# Antibody variants against ribosomal protein uL18

The target is large ribosomal subunit protein uL18 from Desulforudis audaxviator: MLNKTSRKEQRERRRIRVRKKITGTRECPRLNVFRSARHIYAQLVDDERGVTLCAASTLLPELKERLGDGGGKIGVARAVGEMIAEKAKSLGIERVVFDRAGYLYHGRVKALAEGARAKGLEF

The starting binder is an antibody Fv: VH: QVQLVQSGAEVKKPGASVKVSCKAFGYTFNNDIIHWVRQAPGQGLEWVGWILPNYDWARYAQKFQGRVTMTRDTSISTAYMELSRLRSDDTAVYYCARDTDSLMFAMESWGQGTMVTVSS VL: DIQMTQSPSSVSASVGDRVTIACQASQYIDYLLNWYQQRPGKAPQLLIYKASTLQSGVPSRFSGSGSGTDFTLTINSLQPEDFATYYCQQSYNYRRTFGGGTKLEIK

The two are predicted to dock like this:
């Protein structure tokens, strides 16, 4: 039986590689994505100051109001993308550098990015 | 319960500066935007600017750019608005207001207002 | 900056009437439009946010609608305590702007 690197370890290795190429500023923050089994999180990061400017996740009460009785994991991820983009525009942030944090660009991560673009965030 | 308490009324001469304070109670001060909004006697509401206290980041209305500075002292949960080179048309009530949830994008909690009178 | 135009500037109505106040943005603001009520001598109070969501404690006779550039505030069955000035305000741009206000006078 072969020992396989866990999905968590493989994601961490990808995340480290992506971080080396991507940095955020206050004017063009890093849109960072983190995904657990049940939840997806987005945050805008100013790496120069080491601070998170704003965040959105499936844990926000407003998600229930936006989706009503439900939505698949894809629909939920899209709503999180929409919410982080709305927060960004409220702060005057129009462009970001997308950091998928070592996740592959598909499924929930792709849906989040599409939701953010649908609300006018450029990347 | 969230409460914003502002400093008392001020009377100033043209050319002076005024600094109005807004002390926050009942929430973690650093996490939410504090807006400043003014209202001249008998007039409508005019947005002056906002500060995000945790990041020392302020944005101002174009009209006030270069004359207004918004600051905070997180150790006493207090935001400040300083307006310089005062003129008679700066006479107004100045309100602070908390944006209590960035996803609401709204001024949910308001201070009682501070009257600033600029007269010669 | 995004200009917000309210109409009418004042309205006189009787208890029980239905009143509609309009707010128009100079450019697209999605649904990021708020309504405030200001009673004489008091600070403004949030009434509606995101165009149509009632703030906690606001009576159901108040409703908001619209998106894009055209928004309305409706008061069904006007009550004496609704005598106030109403302001719309956009949060689409980081530089917030208010409408000029609508004074509601109860006859």

The site centers on a target helix carrying E86, K87, K89, S90 and L91. Around it lie the strand from V51 to A55 and charged residues such as R26, E62, R66 and K119. Binder residues carry H: for the heavy chain or L: for the light chain, numbered sequentially along each chain, while target residues have no prefix.

All structures and outcomes here are computed, so each verdict rests on a prediction and not on an experiment. Each design is compared with the current lead, which at first is the starting binder.

## Contacts along the E86 to S90 helix

What does L:Y31F + L:R96G do?

Result: Predicted binding is greatly reduced. In the current lead, L:Y31 in CDR-L1 hydrogen-bonds to R66 and E86, and L:R96 in CDR-L3 bonds to the backbone and side chain of S90. Phenylalanine lacks the hydroxyl and glycine has no side chain, so neither can supply those bonds. The variant cannot be placed reliably on the target, and this design alone does not separate the two mutations.

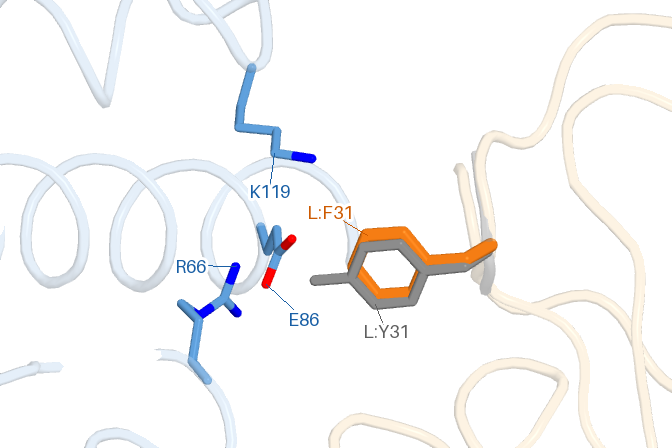
L:Y31F is laid onto the earlier design's pose near R66, E86 and K119, with the old side chain gray, the new one orange and target residues blue. Each close-up shows one of several predicted models, with close polar atoms joined by dashes; the text follows the consensus of the predictions, so the two can differ.

How does H:F105Q in CDR-H3 fare?

Result: It comes out behind in the prediction. The phenylalanine ring rests against E86, K87 and S90, whereas glutamine only grazes them. Even charged residues have carbon-rich stretches, and these probably suit a broad nonpolar ring better than a flexible amide.

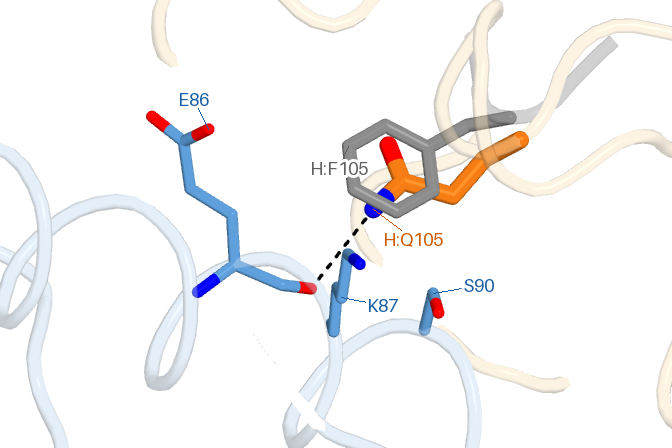
H:F105Q is shown with target residues E86, K87 and S90.

What happens with L:R96H?

Result: Predicted affinity decreases sharply. No dependable bound arrangement emerges, so the new contacts are unknown. Histidine is shorter than arginine and mostly uncharged, and it may fail to reach S90. Since replacing this arginine is enough for a large loss, L:R96G becomes a plausible cause of the earlier one.

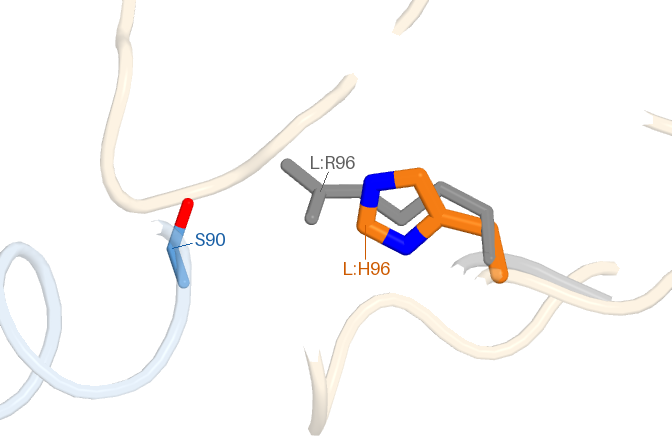
L:R96H is laid onto the earlier design's pose beside S90.

What is the effect of L:D30Y + L:Y31D in CDR-L1?

Result: Predicted binding is essentially unchanged, and the current lead stays. L:Y30 trades a salt bridge with K119 for packing against it and removes a negative charge near E86. L:D31 puts such a charge back and gives up the hydrogen bonds to R66 and E86. Meanwhile H:M104 settles against E86 and H:F105 against L91, so gains and losses may cancel.

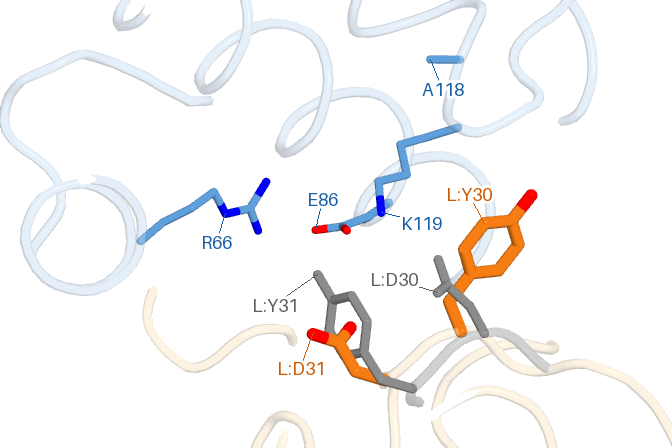
L:D30Y + L:Y31D is shown with R66, E86, A118 and K119.

## The surface around L91

Does H:I33L in CDR-H1 make a difference?

Result: It is predicted to be helpful, and this design becomes the current lead. Isoleucine hardly reaches L91, but leucine packs against it, joining H:W50 and H:W57. The two side chains are the same size, so moving the branch one carbon outward probably gives a closer hydrophobic fit. H:M104 and L:Y31 also gain packing against E86.

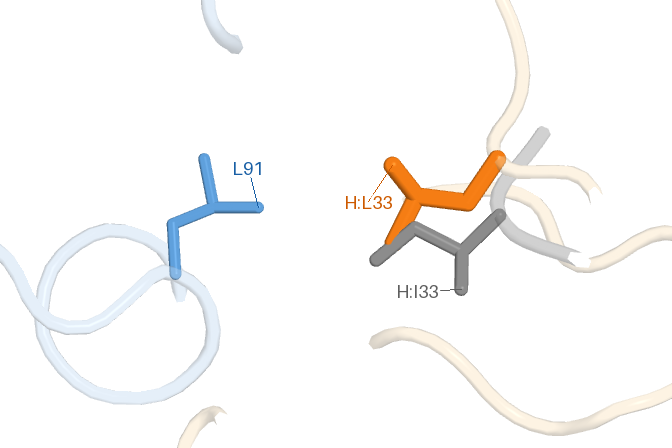
H:I33L is shown beside target residue L91.

What follows from H:D99A + L:Y94A?

Result: The pair comes out ahead in the prediction, and both mutations join H:I33L in the current lead. In CDR-H3, neither H:D99 nor its alanine replacement keeps a steady contact with the target. In CDR-L3, L:Y94 lies against L91 and G92, while alanine only skims that area. Elsewhere, H:D101 gains packing against C54 and H:F105 loses it against S90.

These contacts do not readily explain the gain. Removing a charge might let CDR-H3 settle differently, but neither mutation is tested alone.

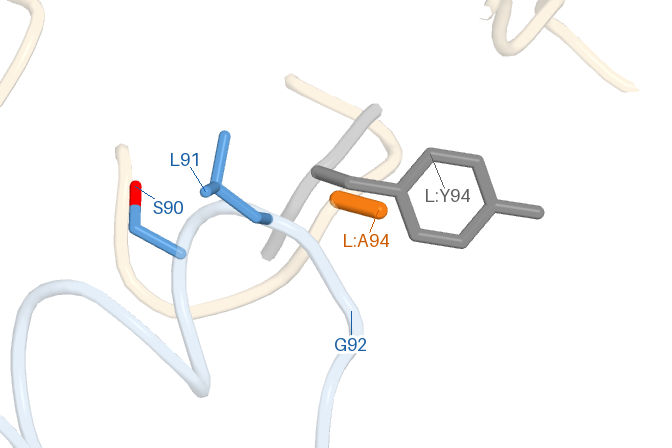
L:Y94A is shown with S90, L91 and G92.

## The light chain facing E86 and S90

What does L:Y31D do by itself?

Result: It is predicted to be harmless, with no gain to carry forward. The tyrosine's bonds to R66 and E86 disappear, and aspartate brings a like charge close to E86. L:S91 and L:R96 also lose hydrogen bonding to the S90 side chain. A new salt bridge from L:K50 to E86 may compensate, along with packing of L:L32 against E86 and H:F105 against C54.

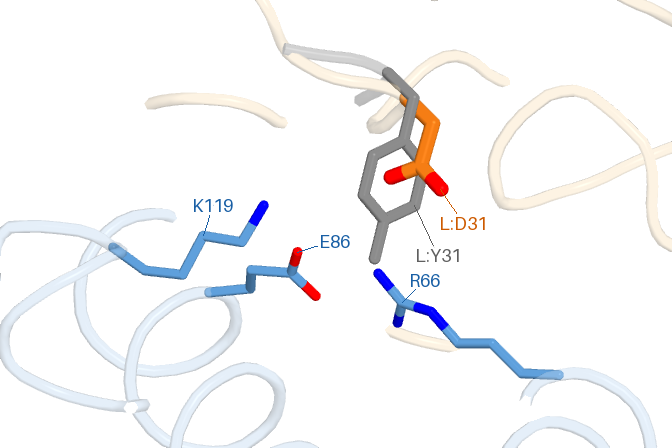
L:Y31D is shown with R66, E86 and K119.

And L:L32K, at the neighboring position?

Result: Predicted affinity decreases. Leucine makes only light contact with E86, while lysine hydrogen-bonds to its backbone without forming a salt bridge. H:F105 also loses its packing against K87. The new bond may not repay the cost of drawing a charged group out of water.

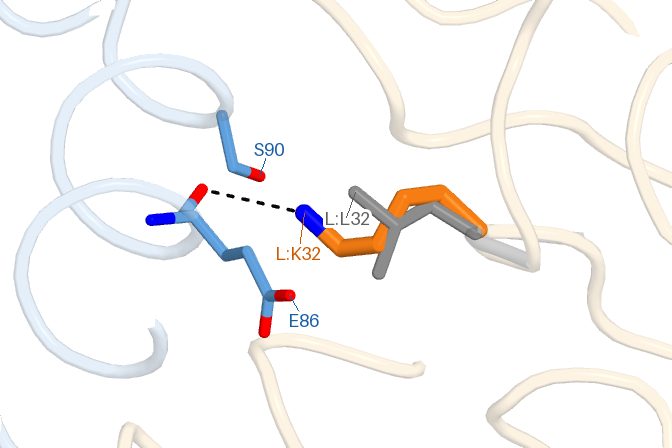
L:L32K is shown with E86 and S90.

How does L:S91Q in CDR-L3 compare?

Result: It comes out about level in the prediction and is not kept. The backbone of L:S91 hydrogen-bonds to target S90, which glutamine merely brushes. L:R96 exchanges its bond to the S90 side chain for packing but keeps its bond to the backbone. H:F105 shifts from K87 to C54, and L:L32 meets E86. The interface appears able to absorb this rearrangement.

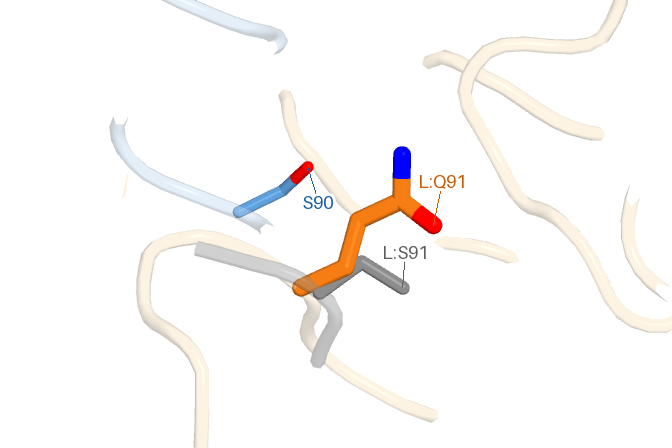
L:S91Q is shown beside target residue S90.

## CDR-H3 against the helix

What does H:F105G change?

Result: This mutation is predicted to be harmful. The ring sits against K87 and L91 in the current lead, and glycine makes no lasting contact. H:D101 also loses its hold on C54, A55 and K87 and ends up near the like charge of E62. Together with H:F105Q, this suggests that the ring supplies useful packing, and it may also steady the loop.

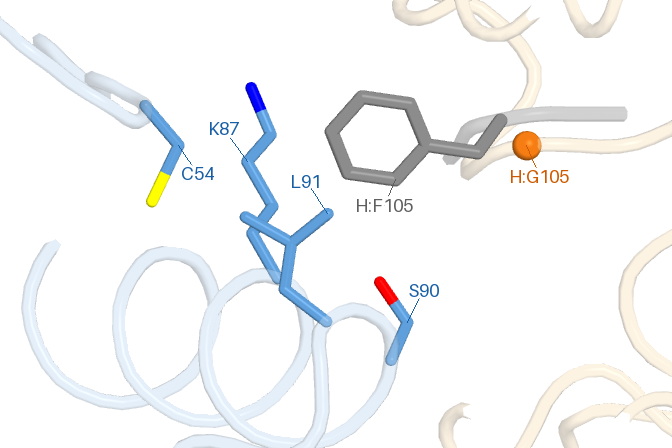
H:F105G is shown with C54, K87, S90 and L91.

## CDR-L3 beside K89 to G92

What happens with L:N93L?

Result: Predicted binding is about the same, so the current lead stands. Asparagine and leucine both just graze K89 and S90, which probably leaves little surface for a hydrophobic group to bury.

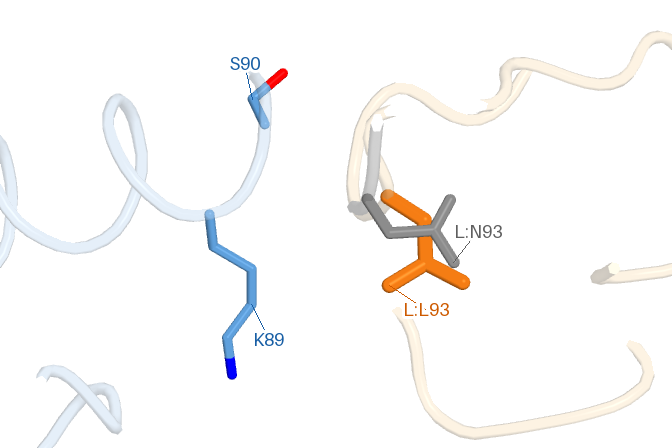
L:N93L is shown with K89 and S90.

What about L:N93Y?

Result: Predicted affinity holds roughly steady, and the mutation is not adopted. Tyrosine touches S90 only lightly, and neighboring L:Y92 loses its hydrogen bond to K89 at no evident cost. The mutated position seems to lie at the fringe of the interface.

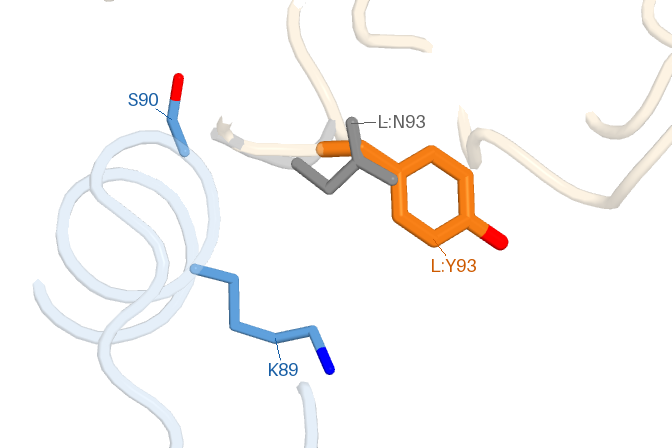
L:N93Y is shown with K89 and S90.

How does L:S91Q + L:A94Y fare?

Result: The pair is predicted to be neutral, leaving the current lead in place. The restored tyrosine again lies against L91 and G92, and the other changes repeat those of L:S91Q alone. The ring therefore seems to add little here. This hints that H:D99A matters more than L:Y94A in their joint gain, though the evidence is indirect.

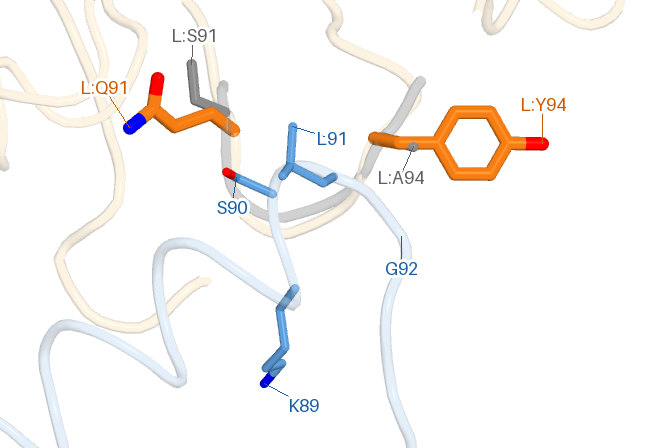
L:S91Q + L:A94Y is shown with K89, S90, L91 and G92.

## CDR-H3 at the C54 and A55 strand

What is the effect of H:D101Q?

Result: Predicted binding is improved, making this design the current lead. Glutamine keeps the packing against C54 and K87 and the hydrogen bond to the A55 backbone, but gives up the salt bridge with K87. H:F105 regains its packing against S90. A neutral amide is generally cheaper to bury than a carboxylate, which may outweigh the lost charge pair.

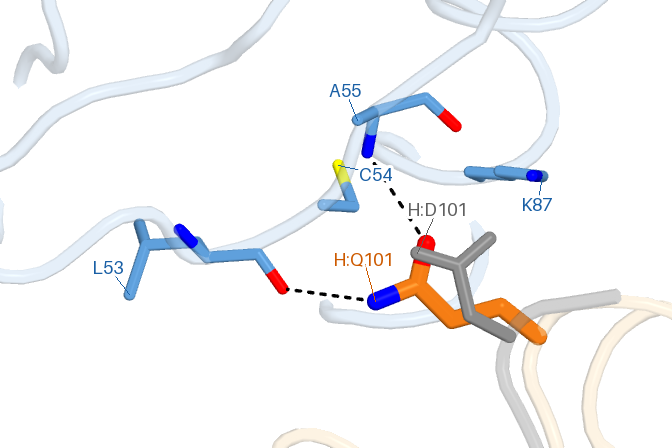
H:D101Q is shown with L53, C54, A55 and K87.

## The whole interface

The best design overall carries H:I33L + H:D99A + H:D101Q + L:Y94A. It comes out far ahead of the starting binder in the prediction, with a confidently modelled interface.

Its sequence is: VH: QVQLVQSGAEVKKPGASVKVSCKAFGYTFNNDLIHWVRQAPGQGLEWVGWILPNYDWARYAQKFQGRVTMTRDTSISTAYMELSRLRSDDTAVYYCARATQSLMFAMESWGQGTMVTVSS VL: DIQMTQSPSSVSASVGDRVTIACQASQYIDYLLNWYQQRPGKAPQLLIYKASTLQSGVPSRFSGSGSGTDFTLTINSLQPEDFATYYCQQSYNARRTFGGGTKLEIK

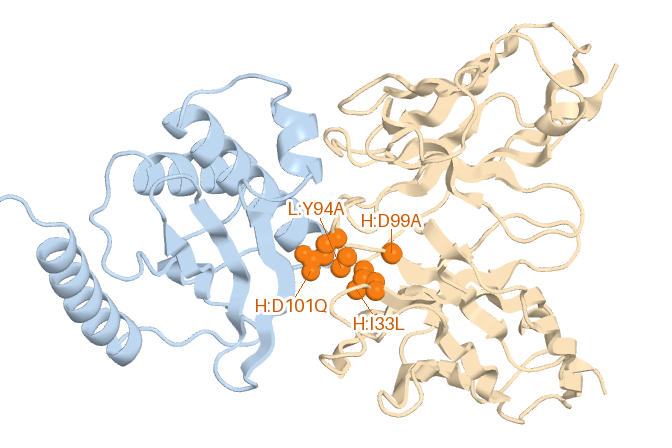
The final complex is shown with the target pale blue, the binder pale orange and the side chains that differ from the start as orange spheres.

What does this target want from a binder?

The predictions favor hydrophobic cover for L91 and the adjoining helix: leucine at H:33, tryptophans at H:50 and H:57, and phenylalanine at H:105. They strongly favor arginine at L:96, whose bond to the S90 backbone seems to matter more than its bond to the side chain. At H:101 they prefer neutral glutamine to aspartate for reaching the A55 backbone. H:Y55 contacts R26, D46 and the nearby strand, though, like the tryptophans, it is never varied. The alanines at H:99 and L:94 are supported only as a pair.

There is more freedom at L:93 and some at L:30, L:31 and L:91, where the tolerated substitutions bring no predicted gain. The changes to avoid are shortening L:R96, making H:F105 small or polar, and placing lysine at L:32, even with acidic E86 close by.